# Fitting an antibody to the helical face of a STAS domain

A surface that mixes oily and charged side chains poses a double problem: a binder must cover the nonpolar atoms closely without stripping water from charges it cannot pair. The target here, a STAS domain-containing protein from Sphingomonadales, presented such a surface on its helices and adjoining loops. All structures and binding effects described were computed, not measured, and may be mistaken.

Target sequence: MADRLLVAPSTLTVRTVFTFANQILADIADSPSLELDLTECEELDLAALQVISAARSHAFDVGKTLTLSQPAQGALRSVLDRAGFTSDLSPADVDFWFHGEYPQ

Starting antibody variable domains: VH: QVQLVQSGPEVKKPGTSMKISCKASGFTSTNIDIQWVRQARGQRLEWIGWIDIGDGETNYAQKFQERVTITRDMSTSTAYMELSSLRSEDTAVYYCAAMELTYGGRLYWGQGTLVTVSS VL: DIQMTQSPSSLSASVGDRVTITCRASQSIIIILNWYQQKPGRAPKLLIYAASFLQSGVPSRFSGSGSGTDFTLTISSLQPEDFATYYCQQLYNNIYTFGQGTKLEIK

Modelled complex:
């Protein structure tokens, strides 16, 4: 049950990602759950992954739920693989990034 | 294969300016930020600012805003940092570090340039 | 402005010891947090990025954890080459902030 949806912009890079991070922080404070929609994001870099990972940890620490609207695909999947985020996935990581179904 | 090569050490008098260079090579694109960081003897690392090699956009730490100018030469992938109105407390090793904007957040460091400010 | 405070400022340890270094941000916000190792006369070397991801070529005895305001670097079994100064560094709104450093010395 996601009480809030946040749609990412078409680019999430070191230049733009902290505006998105501030939106995530505000929405987590206002809601028990937040869903991130990255499906229209065509350009991401490692800073985007770092911010999403930090947001995931923050939500956990404050007892809130953070989820992705879709399993990682397209640009997001590509950057996760290139950055090494997928080299040793825990079950919790597979749930978060891939909705429980990491393609092997 | 990624390399950052900085200009050599300098000795300067108080009240003058210094300008050091940082040439980046081994990168596959010019989509690179060059960061400048300094460290006085026994002190913490201190961020000065960055420049985007591609478009020339800069961001300076507030402490240095009125004395620092960071510039670049896109054709040689070289950044320059000029610090004016030098004081003895500006004596430090000055590092450049490169961040590839495609992957963001990872830094590759130059060898450092010692700048000594003494009367 | 966000301040980064490391503890301890210095630490004496023996080869084989488990070592923990803590970095605290002055505000609980979403930041990018990195860890660096610096040996005397050398540029810093990136160890950990995004609080917990190990940089390529860094030994697996190094690990990072934490979020919000509290971040930890751990060395599981200290080696002779690990005696150095360690810095945390945060990135927020295109501003970089370093901790004051933790000097790790031979006991």
């Amino acid at each position: 049950m996601a009480d809030r949806l946040l749609v990412a912009p078409s680019t999430l890079t070191v230049r733009t990602v902290f505006t998105f991070a501030n939106q995530i922080l505000a929405d987590i404070a206002d809601s028990p759950s937040l869903e991130l929609d990255l499906t229209e994001c065509e350009e991401l870099d490692l800073a985007a992954l770092q911010v999403i990972s930090a947001a995931r940890s923050h939500a956990f620490d404050v007892g809130k739920t953070l989820t992705l609207s879709q399993p990682a695909q397209g640009a997001l999947r590509s950057v996760l693989d290139r950055a090494g985020f997928t080299s040793d996935l825990s079950p919790a990581d597979v749930d978060f990034w891939f909705h429980g179904e990491y393609p092997q | 294969q990624v390399q950052l090569v900085q200009s050599g050490p300098e000795v300067k008098k108080p009240g003058t300016s210094m300008k050091i260079s940082c040439k980046a090579s081994g990168f596959t694109s010019t989509n690179i930020d060059i960061q400048w960081v300094r460290q006085a003897r026994g002190q913490r690392l201190e961020w000065i600012g960055w420049i985007d090699i591609g478009d020339g956009e800069t961001n300076y730490a507030q402490k240095f805003q009125e004395r620092v100018t960071i510039t670049r030469d896109m054709s040689t992938s070289t950044a320059y940092m000029e610090l004016s109105s030098l004081r003895s407390e500006d004596t430090a090793v000055y590092y450049c570090a490169a961040m590839e904007l495609t992957y963001g957040g990872r830094l590759y460091w130059g060898q450092g340039t010692l700048v000594t400010v003494s009367s | 402005d966000i301040q980064m405070t490391q503890s301890p400022s210095s630490l004496s340890a023996s080869v084989g010891d488990r070592v923990t270094i803590t970095c605290r941000a002055s505000q609980s916000i979403i930041i990018i947090l990195n860890w660096y190792q610096q040996k005397p006369g050398r540029a810093p070397k990136l160890l950990i990025y995004a609080a917990s991801f190990l940089q390529s070529g860094v030994p697996s005895r190094f690990s990072g954890s934490g979020s919000g305001t509290d971040f930890t670097l751990t060395i599981s079994s200290l080696q002779p080459e690990d005696f150095a100064t360690y810095y945390c560094q945060q990135l927020y709104n295109n501003i970089y902030t370093f901790g004051q450093g933790t000097k790790l010395e031979i006991k």

Numbering runs sequentially along each chain rather than following an antibody scheme. Initially, heavy-chain Asp33, Asp52 and Glu57 formed salt bridges with target Arg15, while the light chain's binding loops (CDRs) lay against the helices. Each design was made from, and compared with, the best so far, called the template.

## Heavy-chain L101E and light-chain L91S

The L101E and L91S substitutions were predicted to hurt binding severely. In CDR-H3, Leu101 had grazed target Val14 and Asp45; in CDR-L3, Leu91 had packed against target Phe18. No reliable pose emerged. Glutamate may have repelled Asp45, or serine left Phe18 uncovered.

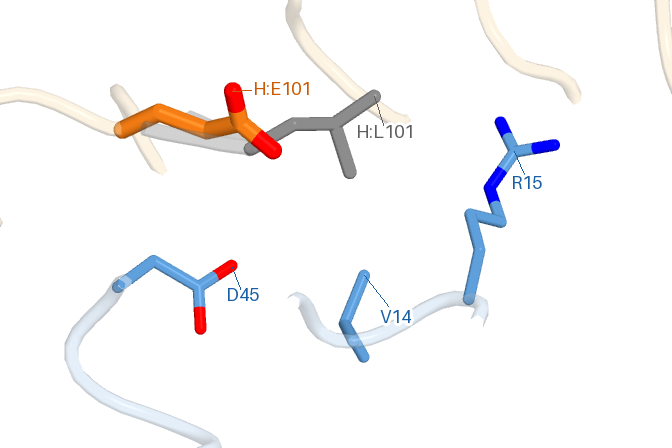
Heavy-chain L101E overlaid on the template pose near target Val14, Arg15 and Asp45, with the old side chain gray, the new orange and target residues blue. The close-ups each come from a single predicted structure, whose polar contacts are dashed; only those that persist from model to model count as bonds in the text.

## Heavy-chain D52Q and light-chain A50L

Computed against the template, D52Q with A50L was strongly negative for binding, and its pose was uncertain. Glutamine removed the charge with which Asp52, in CDR-H2, had paired with target Arg15. Leucine added bulk where Ala50, in CDR-L2, already met target Gln50. Either could have been responsible.

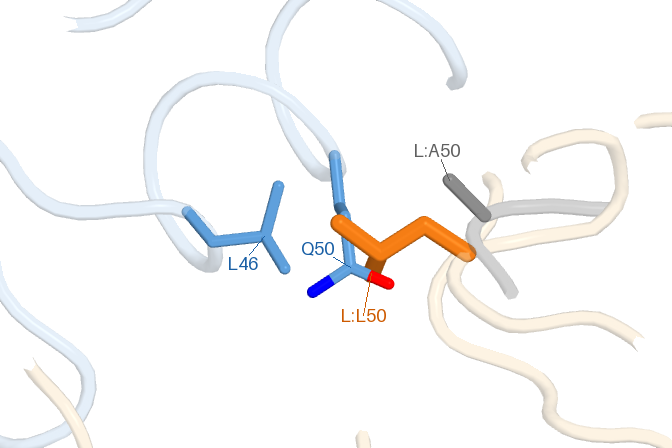
Light-chain A50L overlaid on the template pose near target Leu46 and Gln50.

## Light-chain L91E and N93G

With L91E and N93G, predicted target engagement fell far below the template's. Leu91 had covered target Phe18, which Asn93 only brushed. The variant could not be placed confidently, but as with serine, a polar residue at position 91 plausibly suited that ring poorly. Glycine may also have loosened the loop.

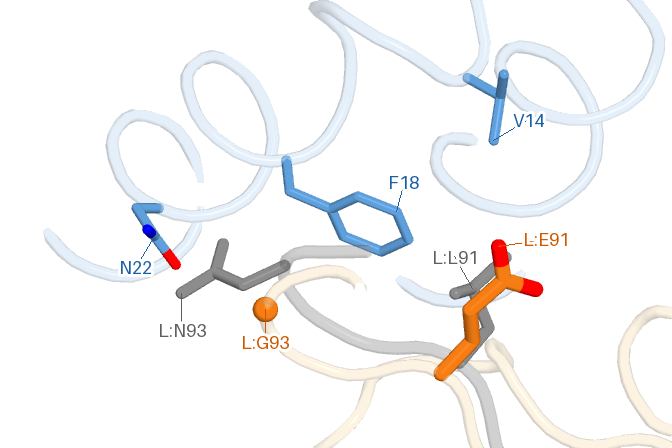
Light-chain L91E and N93G overlaid on the template pose near target Val14, Phe18 and Asn22.

## Light-chain I30L

The I30L substitution alone was predicted to hurt binding severely. Ile30, in CDR-L1, had nestled among target Ala21, Ile24, Leu25, Val51, Ala54 and Ala55; leucine gave no dependable pose. These isomers differ only in where they branch, suggesting that shape mattered here beyond hydrophobicity.

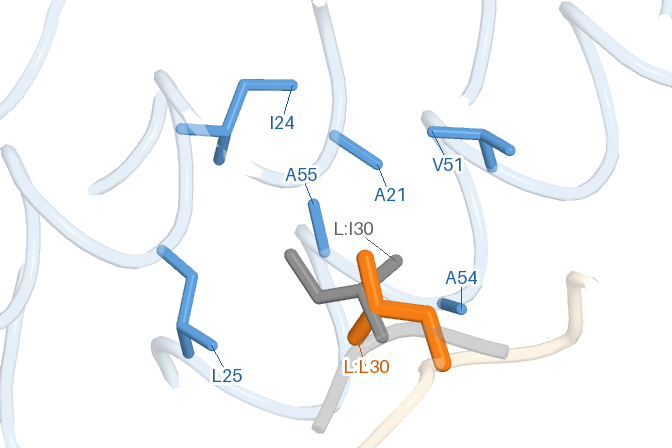
Light-chain I30L with target Ala21, Ile24, Leu25, Val51, Ala54 and Ala55.

## Light-chain I32L and F53L

The computed outcome of I32L with F53L was negative for binding, with no trustworthy pose. Ile32, in CDR-L1, had fitted against target Phe18, Ala47, Gln50 and Val51, and Phe53, in CDR-L2, against target Phe85. Both positions stayed nonpolar, so altered shape was a likely cause.

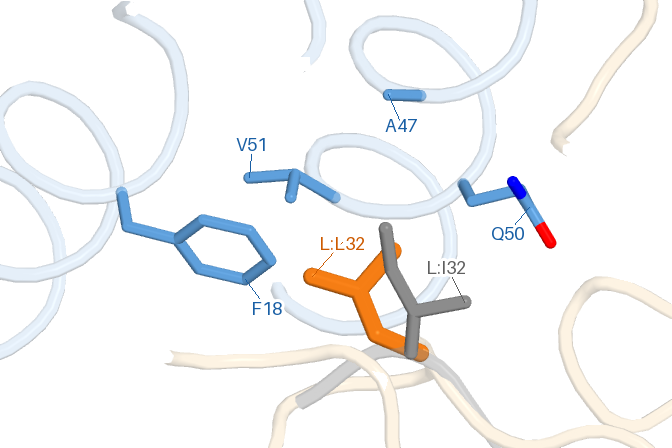
Light-chain I32L overlaid on the template pose near target Phe18, Ala47, Gln50 and Val51.

## Heavy-chain L101I and light-chain I30L

Modelled engagement was greatly reduced by L101I with I30L, and the pose was again unresolved. Leu101 had made only glancing contact with target Val14 and Asp45. Since I30L had sufficed for a large loss, the design revealed little about L101I, except that it offered no rescue.

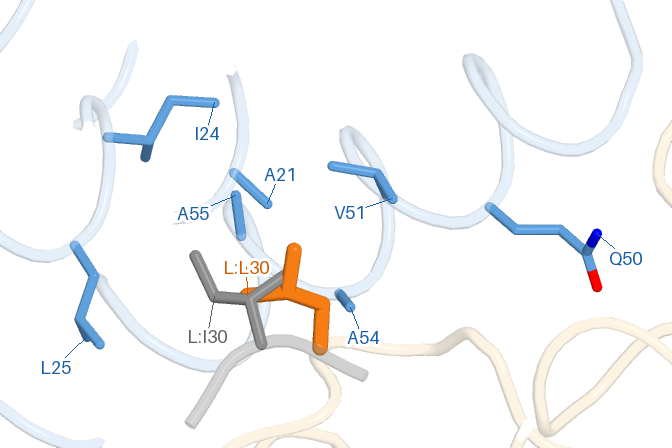
Light-chain I30L overlaid on the template pose amid target residues including Ile24, Leu25 and Val51.

## Heavy-chain Y103K and light-chain I32W

The Y103K and I32W substitutions were expected to weaken binding greatly. Tyr103, in CDR-H3, had rested on target Arg82, which lysine might repel. Tryptophan might have overfilled the space Ile32 occupied beside target Phe18 and Val51. Without a credible pose, both explanations remained conjecture.

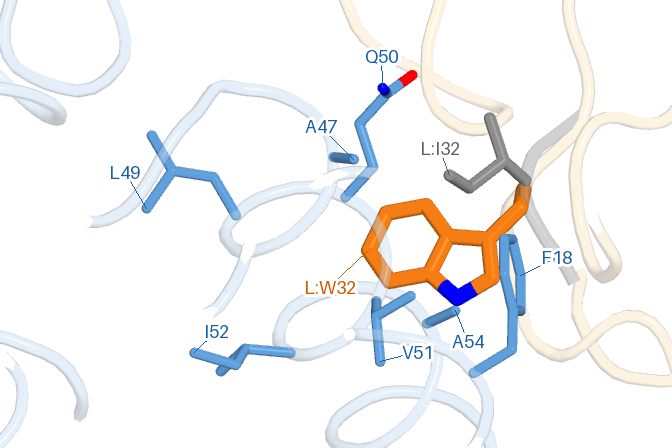
Light-chain I32W overlaid on the template pose near target Phe18, Ala47, Gln50 and Val51.

## Heavy-chain N31D and light-chain I29V

For N31D with I29V, the computed outcome was essentially flat, and the template was retained. Asn31, in CDR-H1, had no stable target contact, whereas aspartate sat near the like charge of target Glu43. Valine, one carbon shorter than Ile29 in CDR-L1, only skimmed target Leu25, on which isoleucine had packed. Neither apparent drawback registered overall.

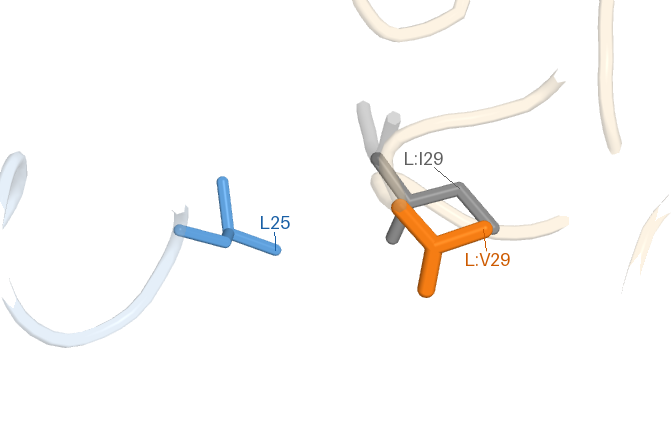
Light-chain I29V beside target Leu25.

## Heavy-chain G104K and light-chain I32F

Predicted engagement dropped sharply with G104K and I32F, and no convincing pose was found. Gly104, in CDR-H3, had just reached target Leu46, and lysine added length and charge there. Phenylalanine, like tryptophan, may have been too broad for Ile32's niche beside target Phe18, although neither was tested alone.

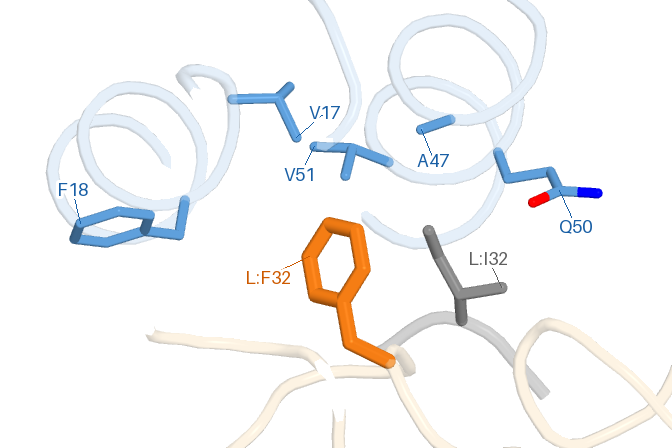
Light-chain I32F with target Val17, Phe18, Ala47, Gln50 and Val51.

## Heavy-chain Y103F and light-chain F53H

The Y103F and F53H substitutions were predicted to help binding, and this design became the template. Phe103 kept tyrosine's packing on target Arg82 and added target Ala83, while His53 preserved the contact with target Phe85. Removing the hydroxyl perhaps let the ring settle against nonpolar atoms, but histidine could also have contributed.

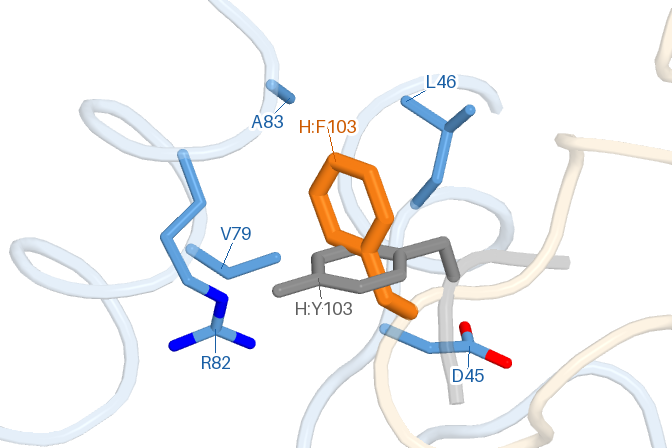
Heavy-chain Y103F with target Asp45, Leu46, Val79, Arg82 and Ala83.

## Heavy-chain F103Y and light-chain I30V

Relative to the new template, F103Y with I30V was computed to be negative for binding. The restored tyrosine left target Arg82 and Ala83 and merely brushed target Leu46. Valine gave up Ile30's packing on target Ala21, Val51 and Ala55, only grazing Ala54. Both anchors loosened, so neither substitution could be singled out.

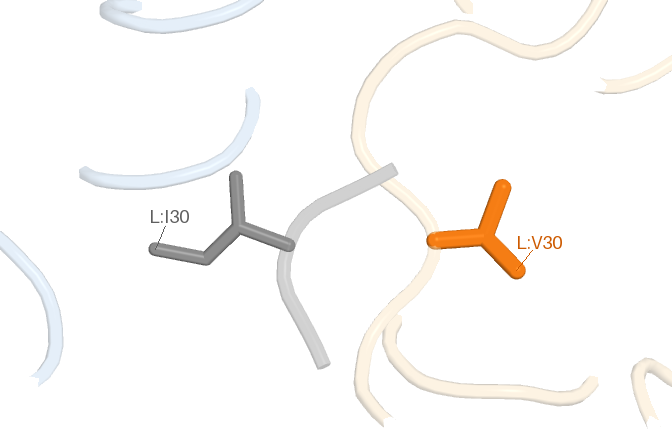
Light-chain I30V, with the template laid onto the new pose and no target residue close enough to draw.

## Light-chain A50Q and A51S

Expected engagement was much poorer with A50Q and A51S, and the pose was indeterminate. Ala50 had packed on target Gln50 and hydrogen-bonded to it through the backbone; Ala51 had no persistent contact. Glutamine may have crowded this close approach, or serine disturbed the loop.

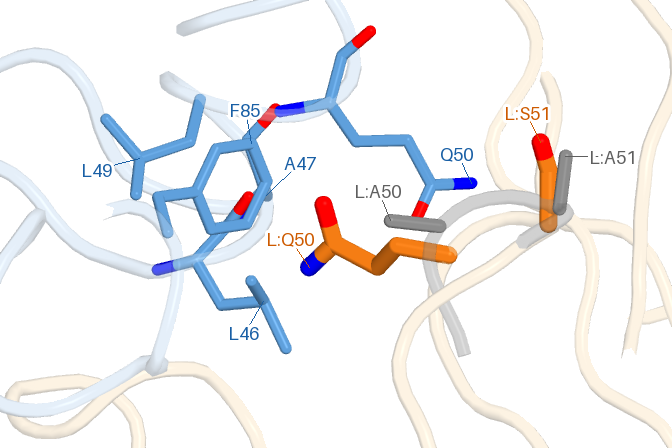
Light-chain A50Q and A51S overlaid on the template pose near target Leu46, Gln50 and Phe85.

## Light-chain I29P

The I29P substitution was predicted to help binding and was carried forward. In the template, Ile29 now only skimmed target Leu25. Proline packed against both Leu25 and target His58, although light-chain Ile30 lost target Ala21. Proline's ring restricts the backbone, so it may have steadied CDR-L1 while supplying a compact contact surface, a combination valine could not offer.

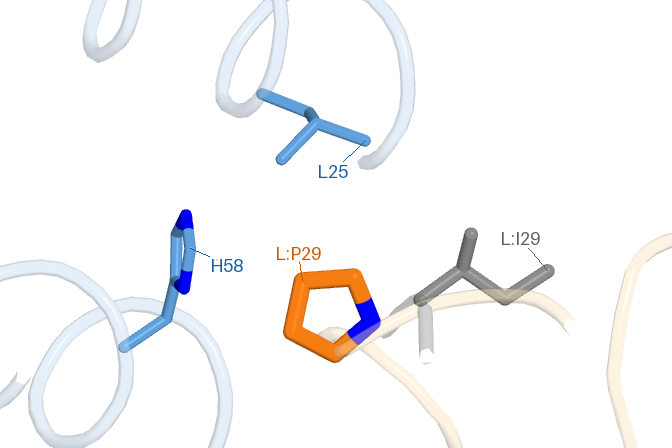
Light-chain I29P with target Leu25 and His58.

## Heavy-chain G104I and light-chain A50H

The computed result of G104I with A50H was negative for binding. Ile104 lost glycine's slight contacts with target Asp45 and Leu46. His50 packed on target Leu46, Ala47 and Gln50 and hydrogen-bonded to the Leu46 backbone, but surrendered alanine's bond to Gln50 and contact with target Phe85.

Nearby, light-chain Ile30 exchanged target Ile24 for Ala54, light-chain Ile32 lost target Val51, and light-chain Tyr49 lost its hydrogen bond to the target Ala83 backbone. Local gains apparently came at the neighbors' expense.

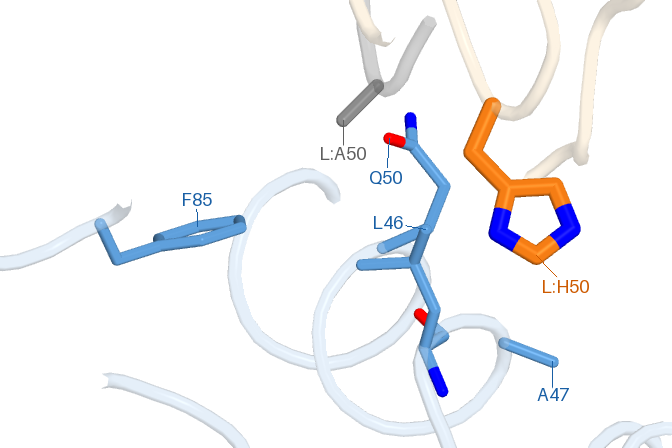
Light-chain A50H with target Leu46, Ala47, Gln50 and Phe85.

## Heavy-chain D33S and light-chain Y92R

Modelled engagement declined steeply with D33S and Y92R. Serine abolished the salt bridge from Asp33, in CDR-H1, to target Arg15. Arginine scarcely reached target Phe18, on which Tyr92 of CDR-L3 had packed. A charge pair and an aromatic contact were lost together, and either could have mattered.

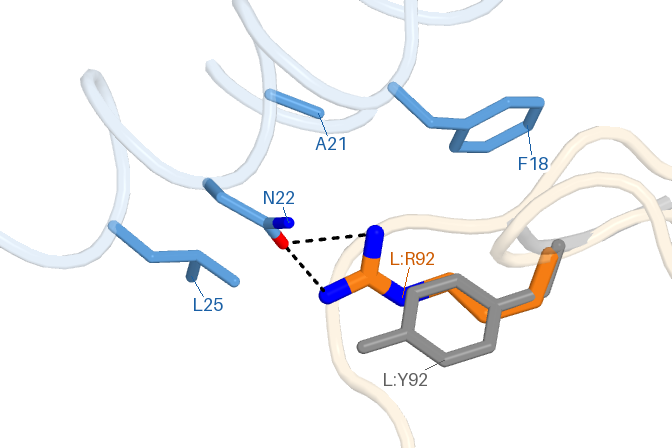
Light-chain Y92R with target Phe18, Ala21, Asn22 and Leu25.

## Heavy-chain G104E and light-chain I31R

The G104E and I31R substitutions were predicted to hurt binding. Glu104 made no lasting contact where glycine had brushed target Asp45 and Leu46. In CDR-L1, Arg31 grazed target Phe18 instead of target Gln50 and Ala54. Neither charge found a partner, but such faint contacts did not explain the loss.

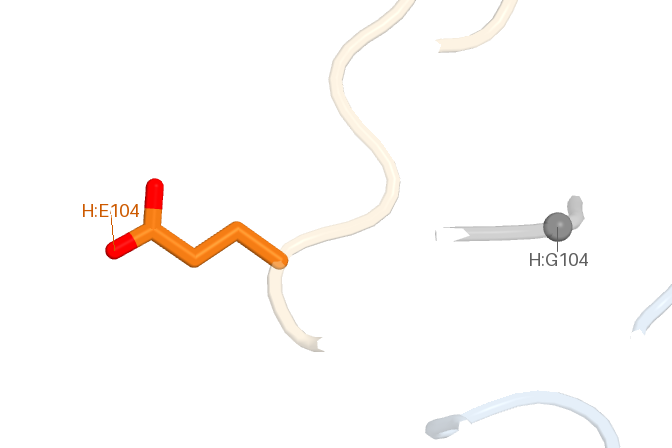
Heavy-chain G104E, with the template laid onto the new pose and no target residue close enough to draw.

## Heavy-chain D52T and light-chain I30Y

Computed against the template, D52T with I30Y was strongly negative for binding. Threonine lost the salt bridge to target Arg15 and hardly touched it. Tyr30 kept isoleucine's contacts with target Ile24, Leu25 and Ala55, added Ala21, Ala54 and His58, and hydrogen-bonded to His58.

Light-chain Leu91 gained target Val14, but light-chain Ile32 lost target Val51, and light-chain Ser67 its hydrogen bond to target Asp61. Broader contact at position 30 did not ensure a better design, perhaps because of the losses elsewhere.

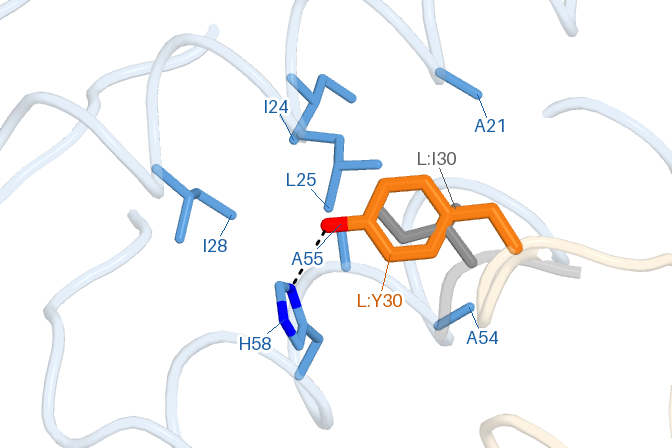
Light-chain I30Y amid target residues including Ile24, Leu25, Ala55 and His58.

## Heavy-chain M99F and G104E

Predicted engagement improved greatly with M99F and G104E, making this design the template. Phe99, in CDR-H3, lightly touched target Val14, where methionine had made no stable contact, and Glu104 only brushed target Leu46, much as glycine had.

The pose shifted, however. Heavy-chain Phe103 gained packing on target Asp45 and Leu46 and a backbone-to-backbone hydrogen bond with Leu46. Heavy-chain Asp52 released target Arg15, and light-chain Ile30 lost target Ile24. The benefit probably came indirectly, through repositioning CDR-H3. G104E had also appeared in a poorer design, and M99F was never tested alone, so neither could be credited separately.

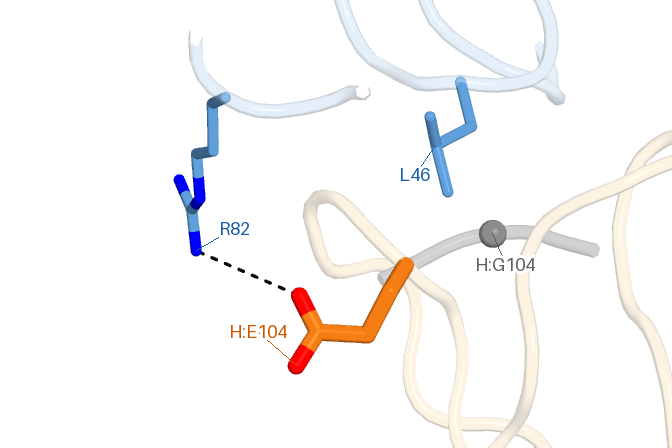
Heavy-chain G104E near target Leu46 and Arg82, with the template laid onto the new pose.

## The resulting antibody and its site

The best design carried heavy-chain M99F, Y103F and G104E and light-chain I29P and F53H. It was predicted to bind far better than the starting antibody, with a confidently modelled interface.

Its sequence: VH: QVQLVQSGPEVKKPGTSMKISCKASGFTSTNIDIQWVRQARGQRLEWIGWIDIGDGETNYAQKFQERVTITRDMSTSTAYMELSSLRSEDTAVYYCAAFELTFEGRLYWGQGTLVTVSS VL: DIQMTQSPSSLSASVGDRVTITCRASQSPIIILNWYQQKPGRAPKLLIYAASHLQSGVPSRFSGSGSGTDFTLTISSLQPEDFATYYCQQLYNNIYTFGQGTKLEIK

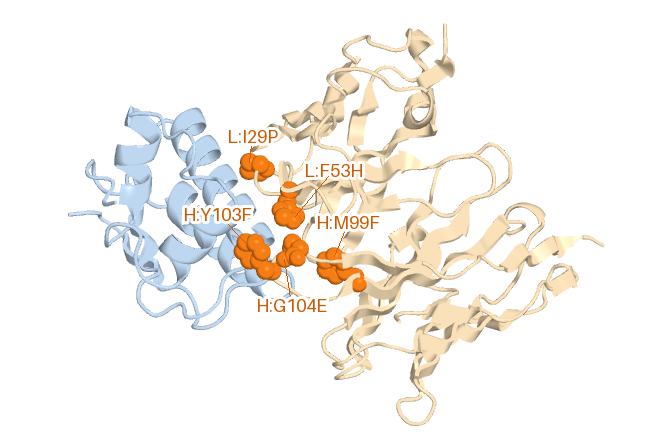
The whole final complex, with the target pale blue, the binder pale orange and side chains differing from the start as orange spheres.

In the light chain, the predictions favored closely fitted nonpolar side chains: Pro29 against target Leu25 and His58, Ile30 against target Leu25, Val51, Ala54 and Ala55, and Ile32, Leu91 and Tyr92 around target Phe18. Small Ala50 lay against target Leu46 and Gln50, with Tyr49 and His53 also covering Leu46. Hydrogen bonds joined the backbones of light-chain Ile31 and Leu33 to target Gln50, light-chain Ser67 to target Ser57, and light-chain Asn93 to target Asn22.

In the heavy chain, they favored the nonpolar ring of Phe103 against target Asp45, Leu46, Val79, Arg82 and Ala83, with Phe99 and Glu104 together in its loop. Target Arg15 was paired with acidic heavy-chain Asp33 and flanked by heavy-chain Trp50 and Leu101; the Asp52 salt bridge was dispensable in this pose.

The predictions disfavored replacing light-chain Ile30 or Ile32, enlarging light-chain Ala50, and putting polar residues against target Phe18. Of these warnings, only I30L rested on a single substitution; the others were inferred from pairs.